Reshaping a nanobody against a Flavobacteriaceae toxin

The surface this nanobody covers is a helical face of a Flavobacteriaceae toxin, where greasy side chains mingle with polar and charged ones. All structures and binding changes here come from computation, and no measurement confirms them.

The target sequence, possibly one domain of the toxin: MGNYKLSSRATVDISDIYMYGINKFGVKLSKSYVLELHQNLNLLIKHKELWRPAFYIKNGLFKYSYKSHIIFFVEDEHFVFISRILHKTMDFRSHL

The starting nanobody: EVQLVESGGGLVQPGGSLRLSCAASGSIFSSDIQAWYRQAPGKGRELVAGITGFGRANYADSVKGRFTISRDNAKNTLYLQMNSLRPEDTAVYYCAFLPFYSSSSGGGDYWGQGTLVTVSS

A model of the two together, with the target as the first chain:
Amino acid sequence: MGNYKLSSRATVDISDIYMYGINKFGVKLSKSYVLELHQNLNLLIKHKELWRPAFYIKNGLFKYSYKSHIIFFVEDEHFVFISRILHKTMDFRSHL
Amino acid sequence: EVQLVESGGGLVQPGGSLRLSCAASGSIFSSDIQAWYRQAPGKGRELVAGITGFGRANYADSVKGRFTISRDNAKNTLYLQMNSLRPEDTAVYYCAFLPFYSSSSGGGDYWGQGTLVTVSS
Repeated sequence: MGNYKLSSRATVDISDIYMYGINKFGVKLSKSYVLELHQNLNLLIKHKELWRPAFYIKNGLFKYSYKSHIIFFVEDEHFVFISRILHKTMDFRSHL
Repeated sequence: EVQLVESGGGLVQPGGSLRLSCAASGSIFSSDIQAWYRQAPGKGRELVAGITGFGRANYADSVKGRFTISRDNAKNTLYLQMNSLRPEDTAVYYCAFLPFYSSSSGGGDYWGQGTLVTVSS
């Protein structure tokens, strides 16, 4: 597994996370957090042992937690598809 | 390189309205964040409103319901509609471009030189 792709919704999720962080914590901390999220996307595609099933939400769905957010993704033949990046307090079923 | 030029500031009575504009040169209206900040005399610069490249807006609590951030991609211009103005809104207002995905530009933020808004009777 060498690659990942962001869904259009996940790209929007990242932008929303960045804007929220700018408002609450300032630009520097918000940029750092979003950079860390991207680094963790690279980490999870290399380490399947970090994957946790989220099949109770949707068959074939996996999750990976980083700080305040949960990364939801599916495995495809050639890549990992990042479906959403949601705050841990959200109702995941309504967003997946 | 990106340059930002604010306009639309001036003197207005309490309860009045102003619309600020921020004209941009260069390709800054992608998926990155654009924002308005303000700095009152003797105070630090504070976020007023921000907008994502996907159109989602966020506001400081002190301006919610009174200010509206928007942009016109065709004109490469960011706006701030300010209604129900109060004396405490008196400040220099700055347009900002806060790129994240454009790290090849050195990762730096871009700021205008500011436009003064004075709310006084």

Numbering runs sequentially along each chain, with no antibody scheme. The binder's CDR1 loop meets the target's Y18, M19 and I22, CDR2 spans T11 to N23, and CDR3 reaches from Y18 to H38. Each design changes the binder's parent sequence, meaning the best so far.

What would you expect T52A, N58G and Y101F to do to binding? They are predicted to weaken it greatly, and the complex cannot be modelled reliably. In the parent, T52 rests against the target's S15 and M19, N58 meets M19 and hydrogen-bonds to N23, and Y101 touches H38. Shrinking two CDR2 side chains may hollow out the interface, though no change is tested alone.

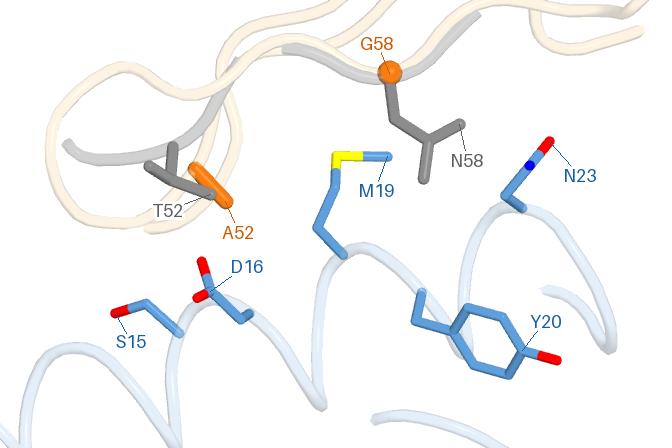
T52A and N58G overlaid on the parent's pose near the target's S15, M19 and N23, with old side chains gray, new ones orange and target residues blue. Dashes in these pictures mark polar contacts in a single prediction; the discussion ignores those that don't recur across predictions.

What do I33V and F100A do to affinity? They raise the predicted affinity, and this becomes the parent sequence. In CDR1, the smaller V33 still reaches the target's Y18, M19 and I22. In CDR3, A100 keeps Y18 but gives up the ring's contacts with K31, V34, L35 and H38, while the binder's L98 leaves I22. Lost contacts do not explain a gain, although less bulk may let the loops settle more comfortably.

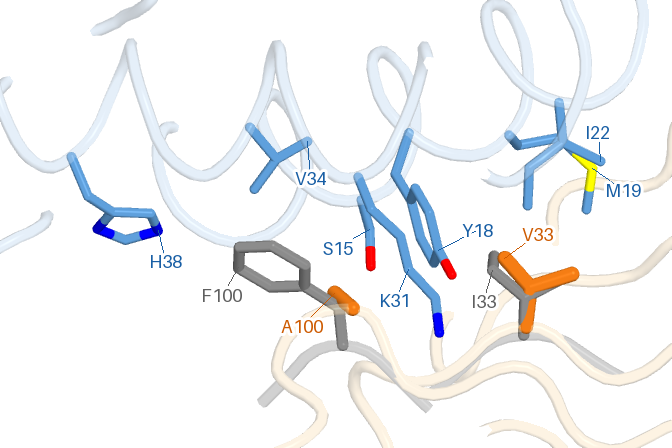
I33V and F100A with the target's Y18, M19, I22, K31, V34 and H38.

Does a design with A57T and P99V hold the target as well as before? No, its modelled grip is weaker. Position 57 has no steady contact either way, and V99 keeps proline's backbone hydrogen bonds to the target's Y18 and K31. Neighboring L98, however, trades its backbone bond to Y18 for simple contact. Despite new contacts from the binder's D32 and A100, losing proline's stiffness may unsettle CDR3.

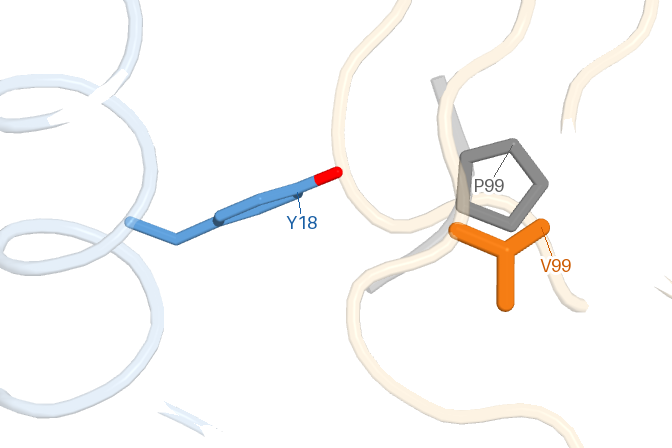
P99V beside the target's Y18.

How would you expect L98I and D109N, both in CDR3, to affect binding? They probably weaken it, by the calculation. I98 keeps the target's V27 and adds I22 but loses the backbone bond to Y18. Neutral N109 forfeits the salt bridge to K31 and only grazes V27. The binder's Y101 gains I14 and Y18 as A100 leaves Y18, apparently too little to repay the polar losses.

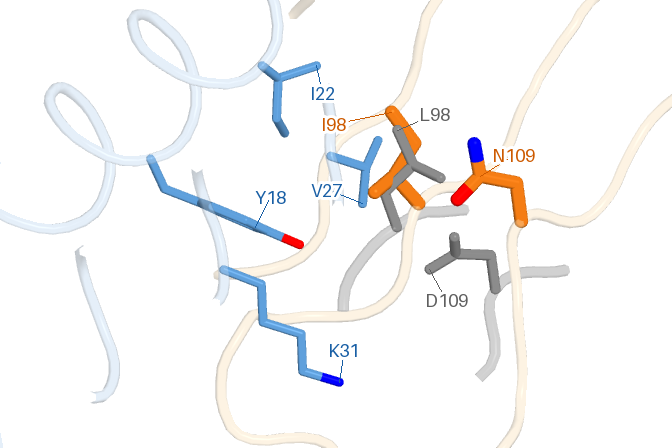
L98I and D109N with the target's Y18, I22, V27 and K31.

What happens to affinity with S31R, P99V and D109T? Predicted affinity falls sharply, with no dependable placement of the binder. A long cation replaces a serine that just brushes the target's S15, CDR3 loses its proline, and threonine cannot form a salt bridge with K31. Any of these could contribute.

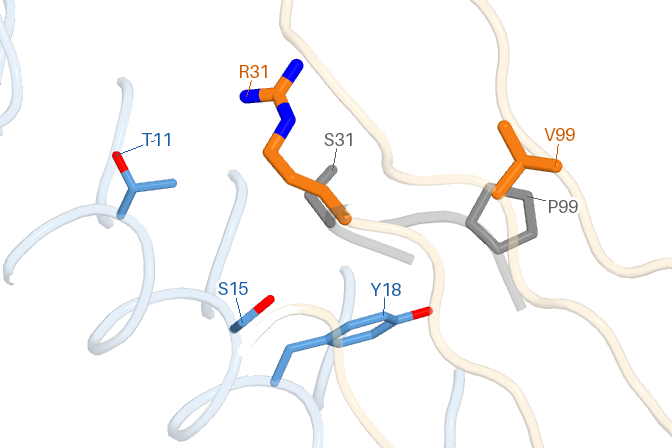
S31R and P99V overlaid on the parent's pose near the target's T11, S15 and Y18.

Does the binder hold on as well with V33F, R56H, Y101G and D109S? No, it is predicted to hold far less well, and its position becomes uncertain. A large ring may crowd the spot where V33 meets the target's Y18, M19 and I22. The other changes remove the side chains that form salt bridges with D16 and K31 and that touch H38.

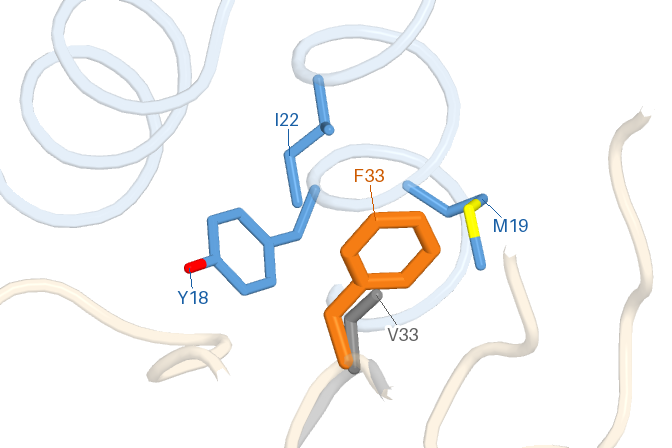
V33F overlaid on the parent's pose beside the target's Y18, M19 and I22.

What might S31V, N58V and P99V do to the strength of binding? They weaken it greatly in the model. V31 finds no steady partner, and V58 keeps the target's M19 but loses N23, hydrogen bond included. The binder's D32 gains contact with Y18, but the backbone bonds from positions 98 and 99 to that tyrosine disappear, again suggesting an unsettled CDR3.

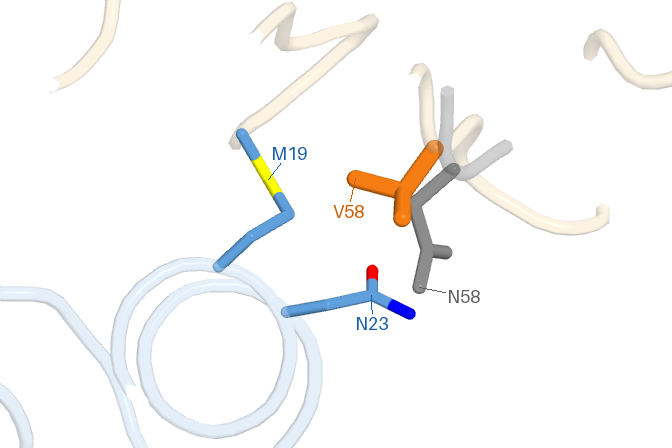
N58V with the target's M19 and N23.

What do S31I, A57T and N58V do to affinity? They raise it in the prediction and are carried forward. I31 lies against the target's S15, which serine only skimmed, while T57 still has no steady partner. V58 touches both M19 and N23, its nonpolar side chain plausibly suiting the methionine. The hydrogen bond to N23 thus seems dispensable. Since A57T and N58V each also appear in a weaker design, suspicion there shifts toward P99V.

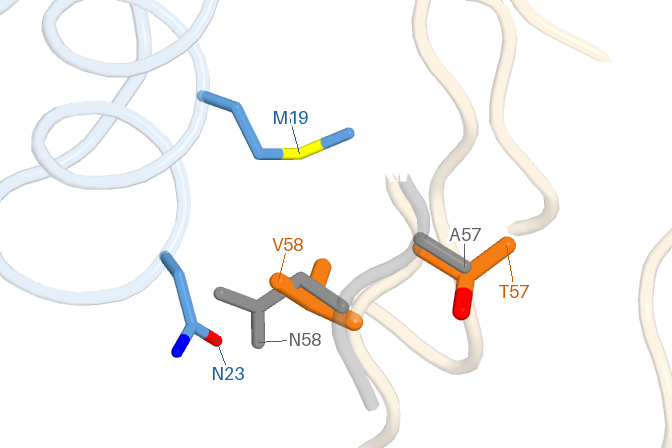
N58V and A57T with the target's M19 and N23.

Is the target held as firmly after V33A, F54M and V58Q? No, the computed hold is far weaker. A33 keeps the target's Y18 but no longer reaches M19 or I22. M54 retains only V12 from the ring's footprint across T11, V12 and S15. Q58 stays on M19 and restores a hydrogen bond to N23, which seemingly cannot offset the thinner packing.

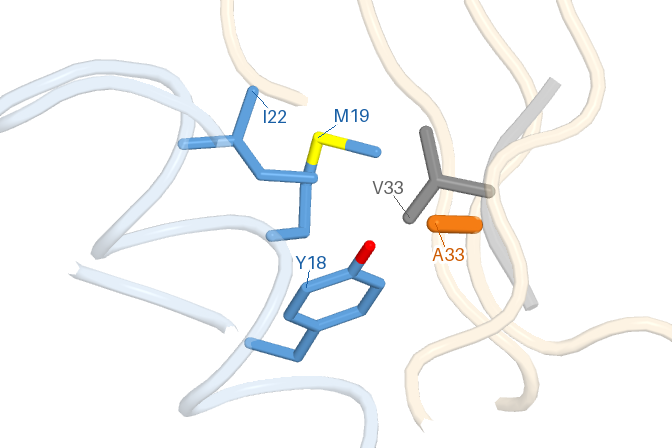
V33A with the target's Y18, M19 and I22.

What would you expect from D32N, S103G, S104D and S105G? They are predicted to strengthen binding, giving a new parent sequence. N32 lightly brushes the target's Y18, where aspartate had no steady contact, and the three CDR3 positions have none before or after. The contacts explain little, so loop shape or charge may be responsible.

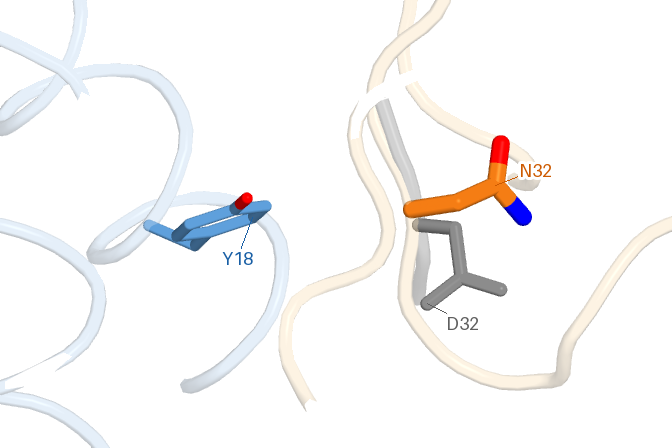
D32N beside the target's Y18.

How does affinity respond to I31L, N32I and V33I in CDR1? It is predicted to drop steeply, leaving no trustworthy model of the complex. In the parent, I31 touches the target's I14 and S15, N32 skims Y18, and V33 meets Y18, M19 and I22. Isoleucine occupies position 33 in the starting design, so it can fit, but three bulky, greasy neighbors may distort the loop.

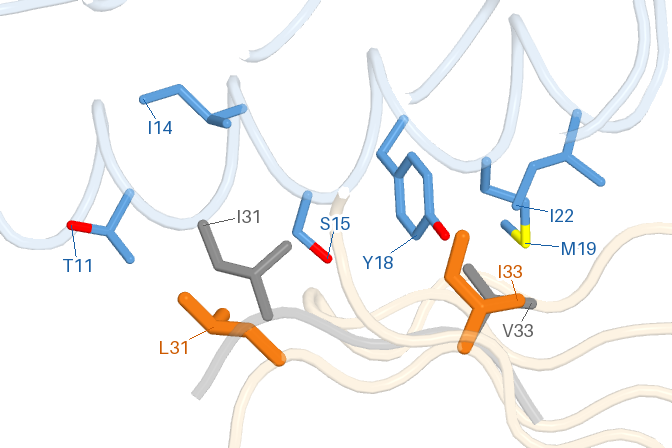
V33I and I31L overlaid on the parent's pose near the target's I14, S15, Y18, M19 and I22.

Does a design with S30G and I31V hold on as well as its parent? Yes, and even better in the prediction, so both changes stay. Position 30 has no steady contact either way, and V31 keeps the target's S15 while releasing I14. The contacts do not account for the gain, though a slimmer, more flexible CDR1 might sit more easily.

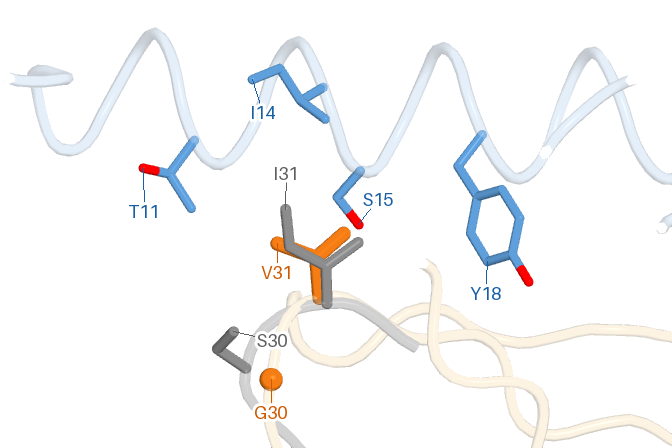
I31V and S30G with the target's T11, I14, S15 and Y18.

What should G50K and R56F, both in CDR2, do to binding? They are expected to weaken it severely, and no reliable arrangement emerges. G50 just grazes the target's M19, so there may be no room for lysine. R56 lies along D16 and M19 and forms a salt bridge with D16, which phenylalanine cannot do.

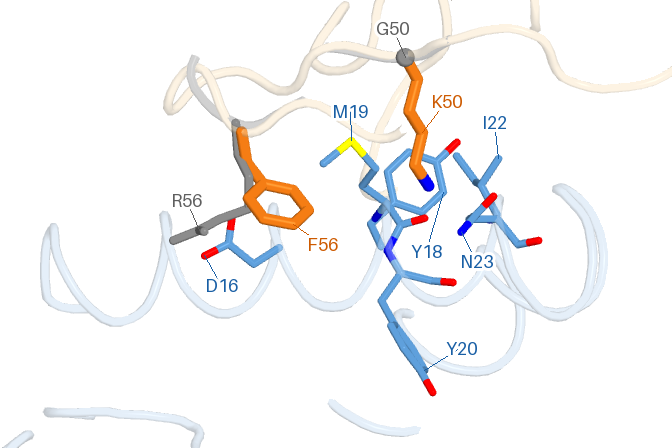
R56F and G50K overlaid on the parent's pose near the target's D16, M19, I22 and N23.

Where do V33S, R56T and V58I take affinity? Far down, according to the calculation, which cannot place the binder with confidence. Serine offers little to the greasy patch of the target's Y18, M19 and I22, threonine gives up the charge pairing with D16, and isoleucine adds bulk beside M19 and N23. Their separate effects are unknown.

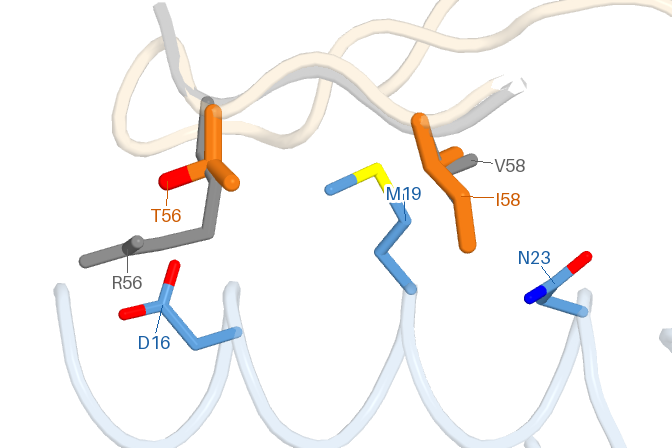
R56T and V58I overlaid on the parent's pose near the target's D16, M19 and N23.

Does the binder keep its hold with V31I, N32E, L98E and A100T? No, the predicted hold is much poorer and the binding geometry unclear. The parent's N32 brushes the target's S15 and Y18, and L98 leans on V27, so the glutamates may strand charges against uncharged partners. I31 and T100 also add bulk beside S15 and Y18 respectively.

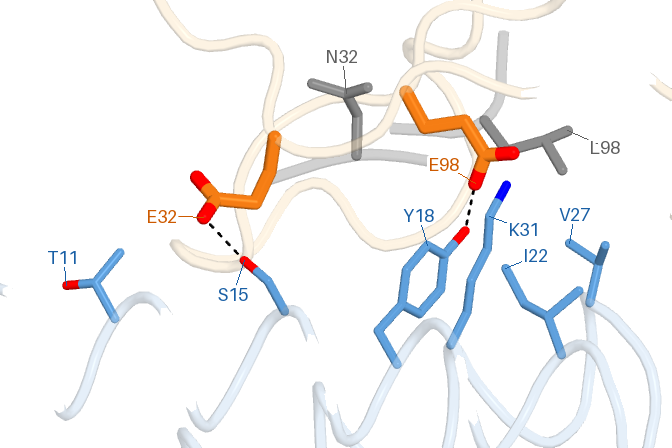
L98E and N32E with the target's S15, Y18, V27 and K31.

What would you expect F29S, G53S, P99V and G108P to do? They greatly weaken predicted binding, with no dependable structure for the complex. F29 and G53 have no steady target contact, P99 bonds through its backbone to the target's Y18, and G108 grazes K31. Changes involving glycine and proline alter the shapes a backbone can take, so the damage may lie in the loops themselves.

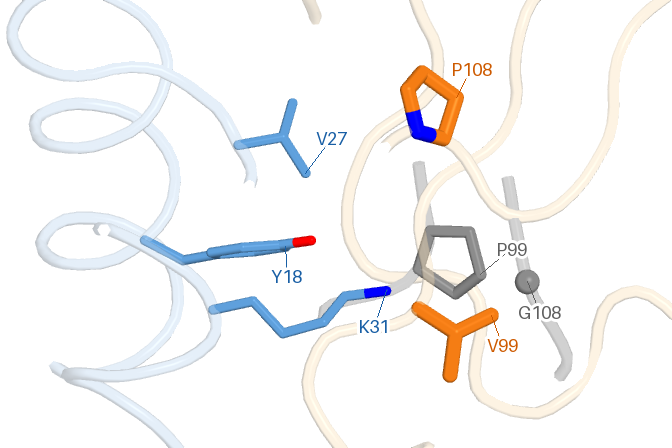
P99V and G108P overlaid on the parent's pose near the target's Y18, V27 and K31.

The best design overall combines S30G, S31V, D32N, I33V, A57T, N58V, F100A, S103G, S104D and S105G. It is predicted to bind far better than the starting nanobody, with a confidently modelled interface.

Its sequence: EVQLVESGGGLVQPGGSLRLSCAASGSIFGVNVQAWYRQAPGKGRELVAGITGFGRTVYADSVKGRFTISRDNAKNTLYLQMNSLRPEDTAVYYCAFLPAYSGDGGGGDYWGQGTLVTVSS

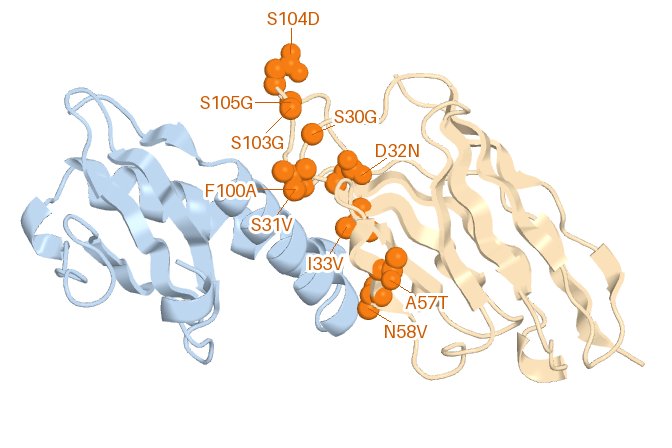
The final complex, with the target pale blue, the binder pale orange and side chains that differ from the start as orange spheres.

The predictions favor compact nonpolar side chains around the target's S15, Y18, M19 and I22, supplied by the binder's V31, V33, V58 and A100. The binder's T52 adds contact with M19 and L47 with N23, while the ring of F54 covers T11, V12 and S15. In CDR3, L98 and P99 offer backbone hydrogen bonds to Y18, L98 leans on V27, and Y101 meets V34 and hydrogen-bonds to H38. Two salt bridges flank this core, from the binder's R56 to the target's D16 and from D109 to K31.

The predictions disfavor replacing R56, P99 or D109, since every design that does so fares worse. They also caution against a ring or a very small side chain at binder position 33, lysine at 50 and glutamate at 98. Because the changes come in groups, each of these preferences is an inference from the pattern.